# Shaping a nanobody against a sea cucumber SRCR protein

The target is an SRCR domain-containing protein from Holothuria leucospilota, and the sequence may represent just one of its domains.

Target sequence: MLSRYTGDGIQGIRIADGLSNSSGRVEVLVFGEWGTLCDDSWDLLDAMVVCKQLGYQTALTGPREAYFGRGTGLIWMDNVQCRGNEVSLSECSQPPLGEHDCDHSKDAGVVCGGKNIHPRLAESNRNYRYFGNLDIKV

Starting nanobody: QVQLQESGGGLVQPGGSLRLSCIASGRTSSIVEMGWFRQVPGKERTFVSGIKWDSGSSYYVNSVKGRFTISRDRAKNTVYLQMNSLKPEDTAVYYCAAQLLNSILGYWGQGTQVTVSS

Here is the predicted structure of the unmutated complex.
């Protein structure tokens, strides 16, 4: 099973628009809609959880202020406060999904390190939607 | 494999109230969350509110907090949106949405029009 629903509403996670498969803007899937995370309280511990969830060994940094460009659509998360050892982003302390006072100039990103190549699951979409280097389901 | 049907939209004056309903049918035992989105013509859908199906925990975007209340009746497979203190900027087509266990797909209703006009 690619992911186990825990009641938090997050169906998947990806990174997008990075210079490599190991970096990019963090996006999460809720109600079938990819959306971004606001960078309020975003730090290396949060990036660590995201990078490990994606199968990398560590995080090198957690860029803020849309370092990898502004996303589009919804902003699903804000004020994420991970301890750094959570199995997934959904286990971190966080406000209710969809609550934020941000815009996409504050989209959070990650730079991950130590990656072993993981099977990339990309949802093929005739509308040319690109999925980054992430596991979204089995 | 879930069908959603909204009702309860209409025309209302600013400051007024409406209650939207959405009935789910089909594979409803897999529903883990339901919610409401809205769309103004020519713009992308935006999120309004969501509710976790088992716990009843709810959440809202800032623009509707304190004015809108989402609730559900699990026995009737129905989610509601009570909209109070309506403003002209709340005018939109409102869509019910469902999230199913082990699915990356969103399921949507046909929408119901809410018009707030003086």
């Amino acid at each position: 099973m690619l992911s186990r629903y825990t009641g938090d509403g997050i169906q998947g996670i990806r990174i997008a628009d990075g210079l490599s498969n190991s970096s990019g803007r963090v996006e999460v899937l809720v109600f079938g809609e990819w959306g971004t995370l606001c960078d309020d309280s975003w730090d290396l511990l949060d990036a660590m959880v995201v990078c490990k969830q994606l199968g990398y060994q560590t995080a090198l940094t957690g860029p803020r202020e849309a370092y990898f460009g502004r996303g589009t659509g919804l902003i699903w998360m804000d004020n994420v406060q991970c301890r750094g050892n959570e199995v997934s982003l959904s286990e971190c302390s966080q406000p209710p999904l969809g609550e934020h006072d941000c815009d996409h100039s504050k989209d959070a990103g990650v730079v991950c390190g130590g990656k072993n190549i993981h099977p990339r699951l990309a949802e093929s979409n005739r509308n040319y939607r690109y999925f980054g280097n992430l596991d979204i389901k089995v | 494999q879930v069908q959603l049907q909204e009702s309860g939209g209409g025309l209302v004056q600013p400051g007024g109230s409406l209650r939207l309903s959405c009935i789910a049918s089909g594979r409803t035992s897999s529903i883990v969350e339901m919610g409401w989105f809205r769309q103004v013509p020519g713009k992308e859908r935006t999120f309004v509110s969501g509710i976790k199906w088992d716990s009843g925990s709810s959440y809202y975007v800032n623009s509707v907090k304190g004015r809108f209340t989402i609730s559900r009746d699990r026995a009737k497979n129905t989610v509601y949106l009570q909209m109070n203190s309506l403003k002209p900027e709340d005018t939109a087509v409102y869509y019910c949405a469902a999230q199913l266990l082990n699915s990356i797909l969103g399921y949507w209703g046909q929408g119901t029009q809410v018009t707030v006009s003086s």

Numbering runs sequentially along each chain rather than following an antibody scheme. All structures and binding changes here come from computation, with nothing measured at the bench.

The starting design gathers around the target's loop residue Phe31, using Glu33 in CDR1, framework residues Phe37 and Phe47, and Ala97 and Gln99 in CDR3. The binder's CDR2 lies against the target's Gly7, Asp8, Pro96 and Leu97, and its Lys65 forms a salt bridge with target Glu99. Each step is compared with the working design, the best one up to that point.

## Step 1

What happens when V32Y in CDR1 joins N102Y in CDR3?

Predicted affinity falls. The binder's Val32 rests against target Tyr5, and its Asn102 grazes target Ser3. With both tyrosines present, the binder cannot be placed reliably. Added bulk may be the trouble, but the pair does not reveal at which position. Neither mutation is kept.

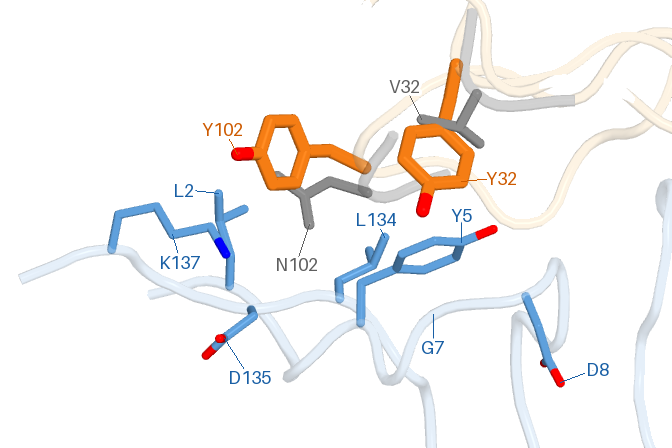
V32Y and N102Y near target Tyr5, Asp8 and Leu134, with old side chains gray, new ones orange and target residues blue. Each close-up shows one of several predicted models, with close polar atoms joined by dashes; the text follows the consensus of the predictions, so the two can differ.

## Step 2

How does the design respond to K52N in CDR2 with L105F in CDR3?

Predicted affinity holds about level. The binder's Lys52 lies against target Gly7 and Asp8, whereas Asn52 finds no lasting partner here. Leu105 only brushes target Gln11 and Gly32, while Phe105 hydrogen-bonds to Gln11 through its backbone. Losses and gains may cancel, and the pair is set aside.

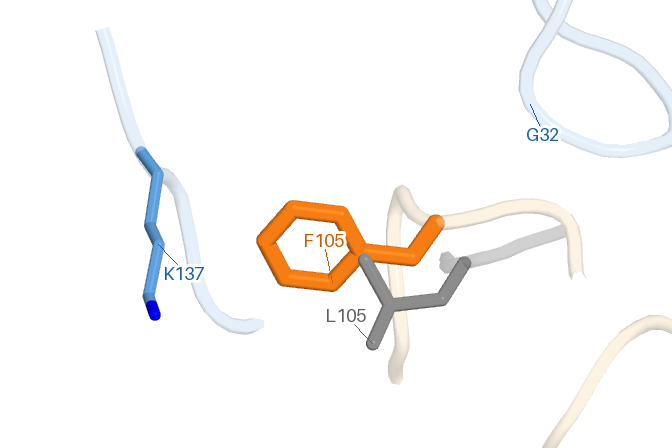
L105F beside target Gly32 and Lys137.

## Step 3

What do Q99A and I104N do in CDR3?

There is little change in predicted affinity. Alanine gives up the hydrogen bonds from binder Gln99 to the backbone of target Gly9 and Phe31, though it still touches Phe31. Asn104 retains isoleucine's contact with target Leu29 and bonds to target Tyr130, and binder Glu33 bonds to the Gly9 backbone. These new bonds may compensate, but the working design stays unchanged.

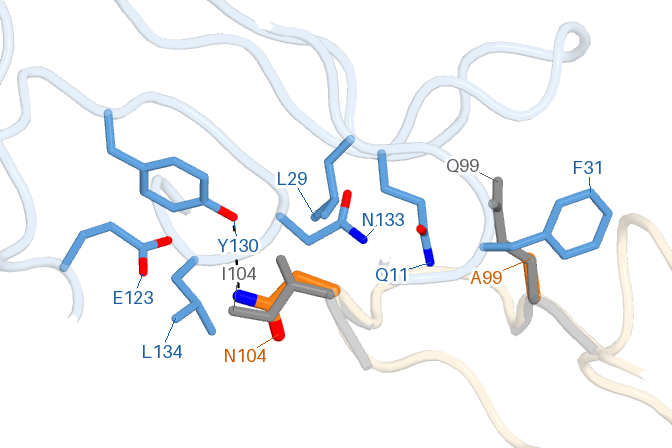
Q99A and I104N with target Gln11, Leu29, Phe31 and Tyr130.

## Step 4

And K52N by itself?

Predicted affinity rises. The binder's Asn52 loses lysine's contact with target Asp8 but hydrogen-bonds to the backbone of Gly7. A short amide plausibly suits this exposed loop backbone better than a long, flexible lysine. The result also suggests that Phe105 offset the benefit in step 2. K52N enters the working design.

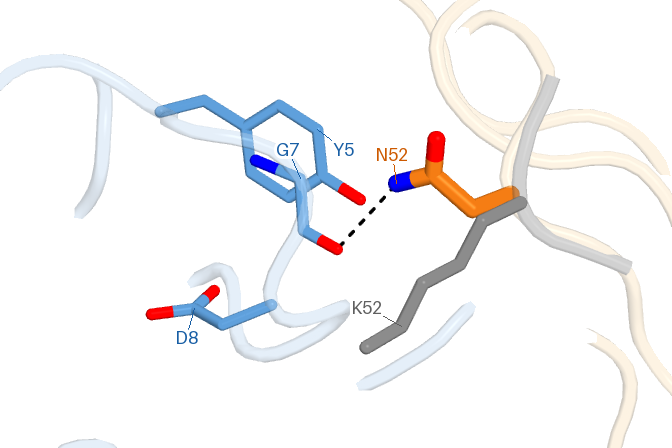
K52N next to target Tyr5, Gly7 and Asp8.

## Step 5

How does V32T fare alongside S103L?

Predicted affinity falls sharply. Before the change, binder Val32 touches target Tyr5 and the backbone of CDR3's Ser103 bonds to target Gln11. Afterward there is no dependable binding arrangement to inspect. Threonine adds polarity and leucine adds nonpolar bulk, but their effects cannot be separated. Both are dropped.

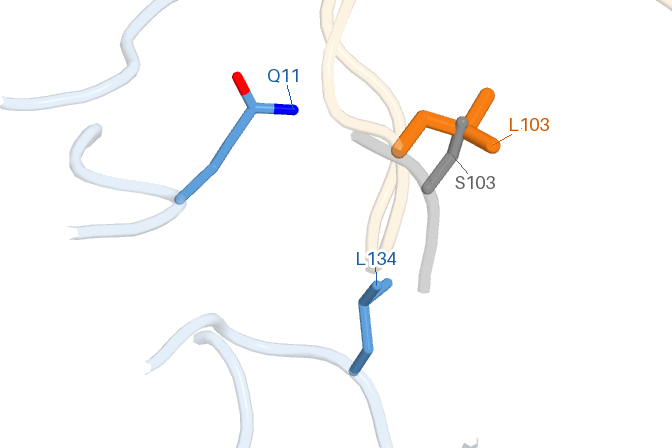
S103L near target Gln11 and Leu134, with the variant laid onto the earlier design's pose.

## Step 6

What comes of A97E and N102T in CDR3?

The result is a large fall in predicted affinity. The binder's Ala97 sits against target Phe31, while Asn102 has no regular partner. The variant's position on the target is uncertain. A carboxylate forced against an aromatic ring is the likelier cause, though it is not tested alone. The pair is discarded.

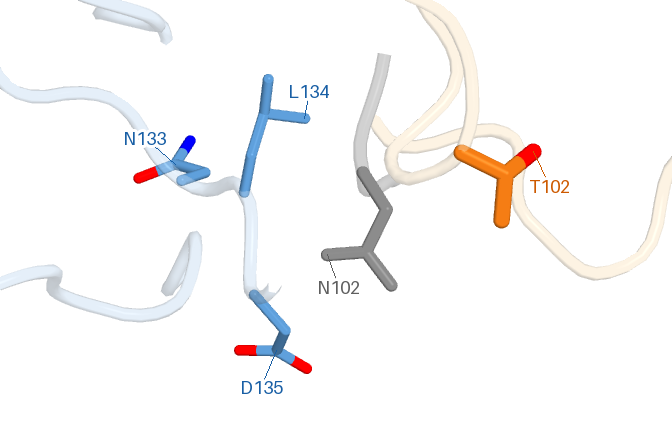
N102T near target Asn133, Leu134 and Asp135, with the variant laid onto the earlier design's pose.

## Step 7

What does V32F do alone?

Predicted affinity falls steeply. The binder's Val32 fits against target Tyr5, but phenylalanine leaves the complex without a convincing arrangement. Together with the tyrosine in step 1, this suggests there is too little room for a ring beside the target's N-terminal loop. Valine stays.

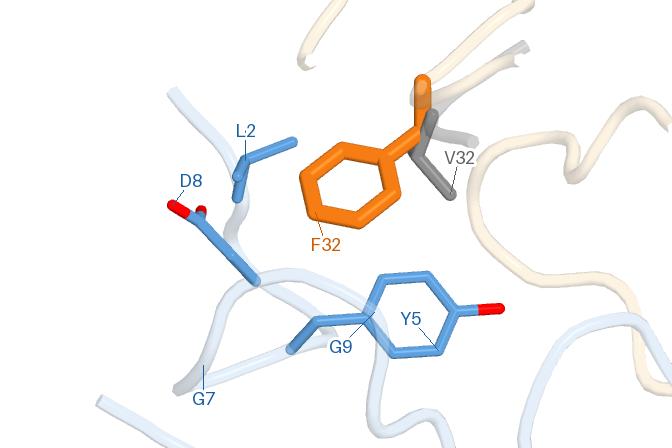
V32F among target Leu2, Tyr5, Gly7, Asp8 and Gly9.

## Step 8

What is the effect of E33M in CDR1?

It raises predicted affinity. The binder's Glu33 hydrogen-bonds to target Tyr5 and touches Gly9 and Phe31. Methionine keeps the Gly9 and Phe31 contacts, while the binder shifts and both it and Val32 leave Tyr5. A flexible, uncharged chain probably suits the Phe31 ring better than a partly buried carboxylate. E33M is carried forward.

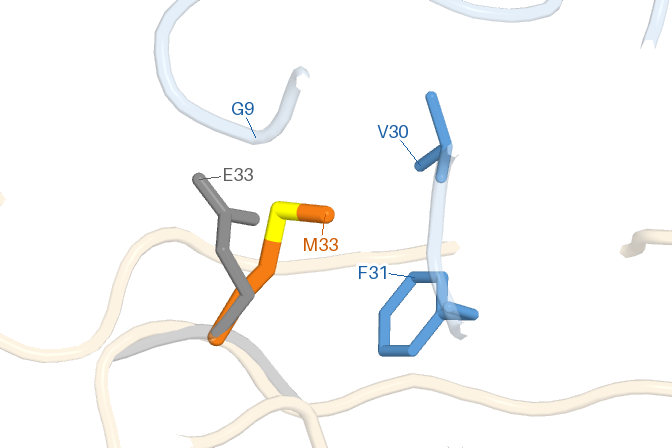
E33M beside target Gly9, Val30 and Phe31, with the old binder laid onto the new pose.

## Step 9

Where do Y59R in CDR2 and A98Y in CDR3 lead?

They bring a steep fall in predicted affinity. The binder's Tyr59 bonds to the backbone of target Tyr5 and leans on Pro96 and Leu97, while Ala98 just reaches target Phe31. The variant has no trustworthy placement. Losing one ring or crowding in the other could be responsible, and neither mutation is retained.

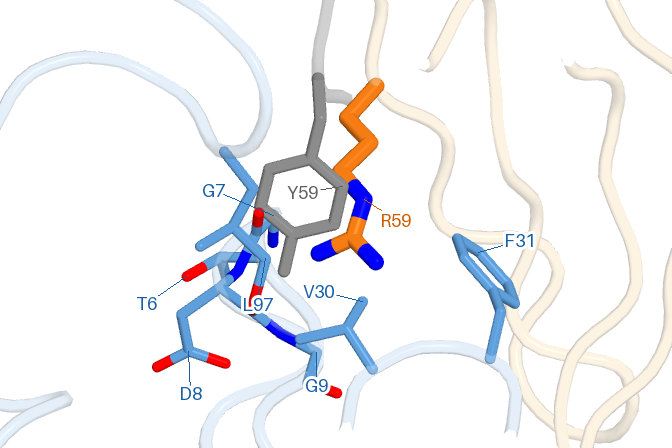
Y59R with target Thr6, Asp8, Phe31 and Leu97.

## Step 10

How does S103R perform on its own?

Predicted affinity falls a long way. The binder's Ser103 bonds to target Gln11 through its backbone, which arginine could do in principle, yet no well-defined complex emerges. Its length, or a positive charge near target Arg129, may interfere. Serine remains.

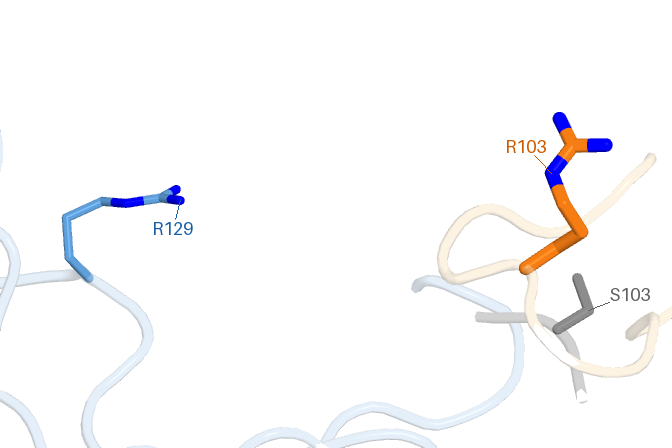
S103R and target Arg129.

## Step 11

What about S58T in CDR2?

Predicted affinity is essentially unchanged. The binder's Ser58 skims target Pro96, and threonine makes no consistent contact. The extra methyl group seems to matter little at this edge of the interface, and the mutation is not taken up.

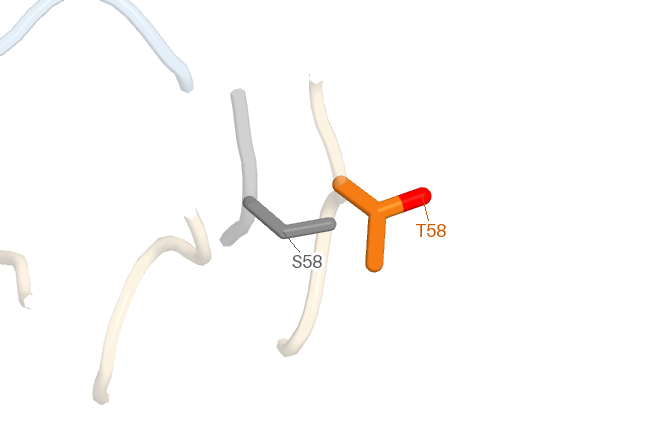
S58T, with no target residue close enough to be drawn.

## Step 12

What follows from D54P in CDR2 combined with N102Y?

Predicted affinity stays much the same. Neither original binder residue holds the target steadily. The binder shifts, with Pro54 meeting target Tyr5 and Tyr102 grazing target Asn133. Since Tyr102 is tolerated here, V32Y looks the likelier cause of the loss in step 1. The working design is unaltered.

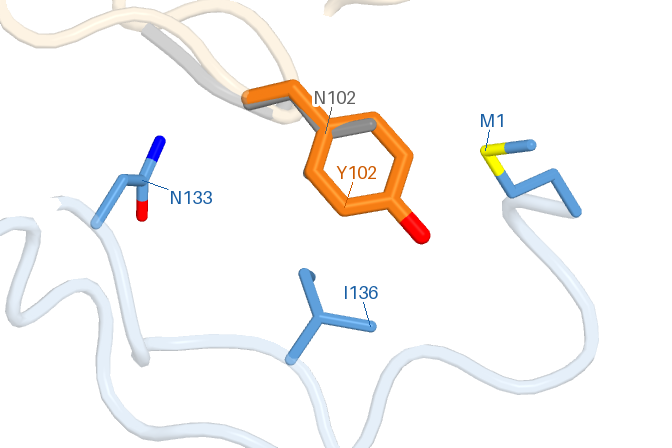
N102Y near target Met1, Asn133 and Ile136, with the old binder laid onto the new pose.

## Step 13

How do M33F and L105F work together?

Predicted affinity falls heavily. The binder's Met33 lies against target Gly9 and Phe31, and the Leu105 backbone by now bonds to target Gln11. The variant cannot be positioned with any certainty. A rigid ring at 33 may not fit where flexible chains do, though Phe105 may share the blame. Both are rejected.

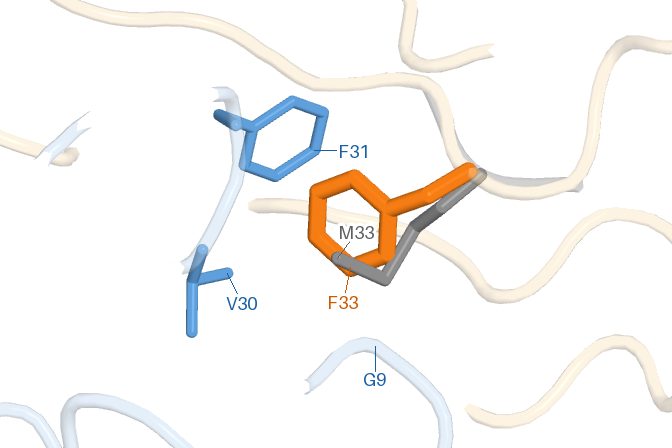
M33F beside target Gly9, Val30 and Phe31, with the variant laid onto the earlier design's pose.

## Step 14

What do N102G and G106A make of CDR3?

They leave predicted affinity about where it was. The binder's Gly102 brushes target Asn133, where asparagine had no firm contact. Ala106 turns glycine's glancing touch on target Phe31 into a closer fit. Binder Tyr59 gains a bond to the target's Asp8 backbone, but binder Trp108 leaves target Glu33, perhaps evening things out. The pair is not adopted.

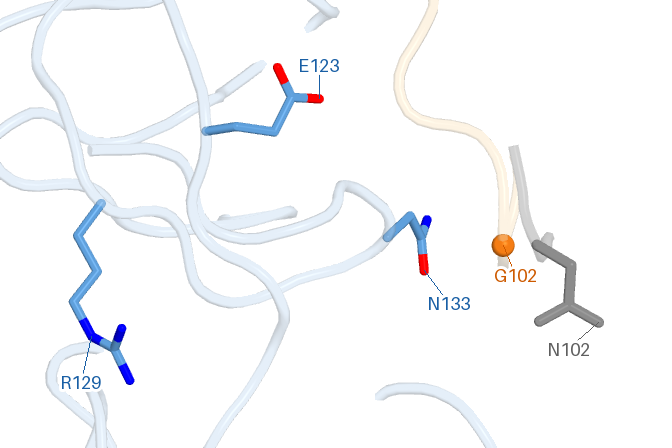
N102G with target Glu123, Arg129 and Asn133.

## Step 15

What difference does S103D make?

Hardly any, in predicted affinity. The binder shifts, but its Asp103 keeps serine's backbone bond to target Gln11. Compared with arginine and the leucine-containing pair, this hints that the position accepts short polar side chains more readily than larger ones. Serine is kept.

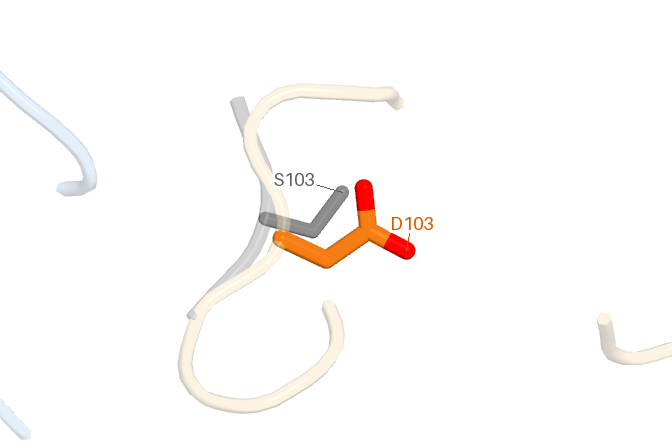
S103D, with the old binder laid onto the new pose and no target residue close enough to be drawn.

## Step 16

How does G35S in CDR1 turn out?

Predicted affinity falls dramatically. The binder's Gly35 lightly touches target Phe31, and with serine the binder finds no reliable seat. The absence of a side chain probably leaves room for the target's ring, so even a small addition may obstruct it. Glycine stays.

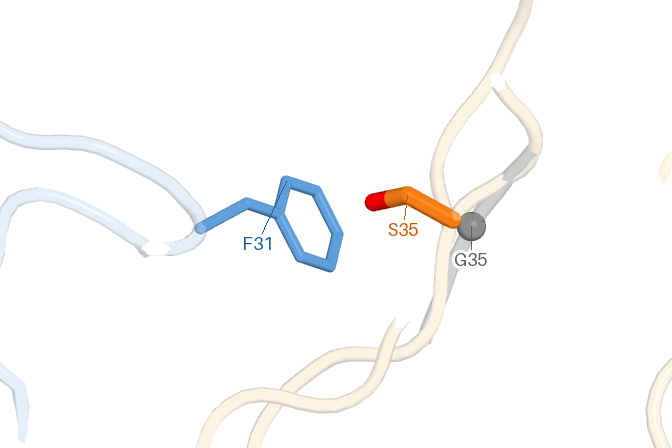
G35S beside target Phe31, with the variant laid onto the earlier design's pose.

## Step 17

What happens when V32N accompanies G106A?

Predicted affinity rises. The binder's Val32 no longer has a steady partner, but the compact Asn32 hydrogen-bonds to the backbone of target Asp8. Ala106 again settles against target Phe31. Binder Tyr59 also bonds to Asp8, while binder Gln99 loses its bond to the Phe31 backbone. Step 14 hints that Asn32 matters, but neither mutation is isolated. Both join the working design.

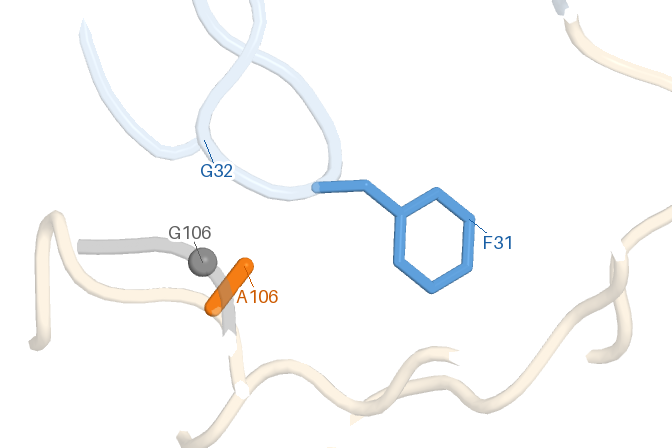
G106A next to target Phe31 and Gly32.

## Step 18

What does S58T do in company with I104M?

The pair raises predicted affinity. The binder's Thr58, like serine, only skims target Pro96. Met104 preserves isoleucine's contact with target Leu29 and extends to Trp34, plausibly covering more of this nonpolar patch. S58T alone made little difference on an earlier design, so methionine is the likelier contributor. Both are kept.

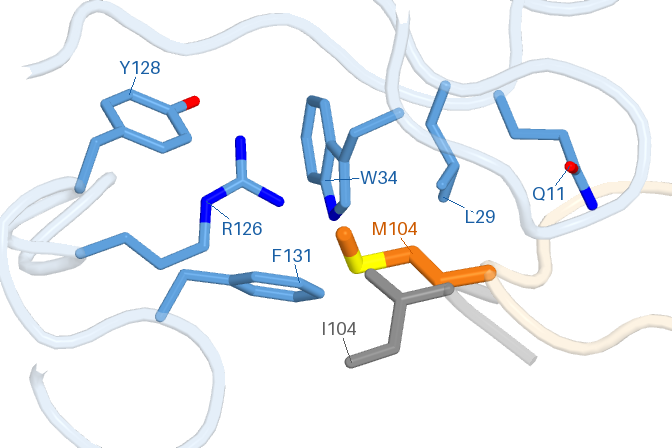
I104M among target Gln11, Leu29, Trp34 and Tyr128.

## The resulting design

The best design overall carries V32N, E33M, K52N, S58T, I104M and G106A. Its predicted affinity is far above that of the start, and its interface is modelled with confidence.

Final sequence: QVQLQESGGGLVQPGGSLRLSCIASGRTSSINMMGWFRQVPGKERTFVSGINWDSGSTYYVNSVKGRFTISRDRAKNTVYLQMNSLKPEDTAVYYCAAQLLNSMLAYWGQGTQVTVSS

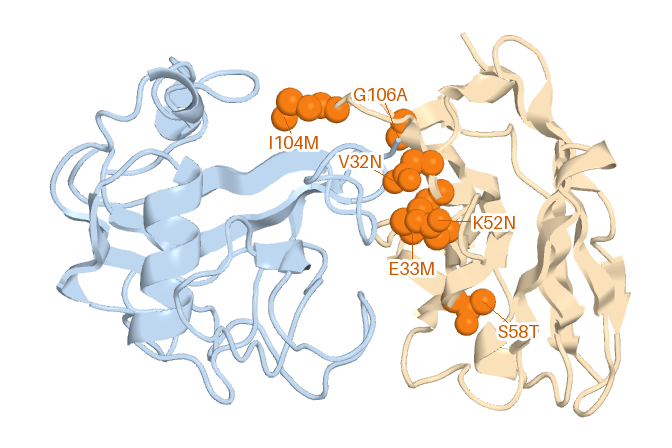
The whole final complex, with the target pale blue, the binder pale orange and side chains that differ from the start as orange spheres.

## What this target wants

The predictions favor a close, largely nonpolar pocket around target Phe31, built from the binder's Met33, Phe37, Phe47, Ala97, Gln99 and Ala106, with Gly35 leaving space. The binder's two phenylalanines also meet target Trp76, its Tyr59 covers Pro96 and Leu97, and a flexible methionine at 104 reaches Leu29 and Trp34.

Around this core they favor short amides at binder positions 32 and 52, which can bond to the target's Gly7 and Asp8 backbone, although those bonds do not persist clearly in the final model. Binder Gln99 bonds to the Gly9 backbone, and the backbones of 103 and 105 hold target Gln11. In the framework, Asn62 bonds to the target's His100 backbone and Lys65 pairs with its Glu99. Binder positions 58 and 102 appear fairly permissive.

The clearest things to avoid in the binder are an aromatic ring at 32, a side chain at 35 and arginine at 103. Phenylalanine at 33, glutamate at 97, tyrosine at 98, arginine at 59 and leucine at 103 are also suspect, though each lowers predicted affinity in a pair and is never tested alone.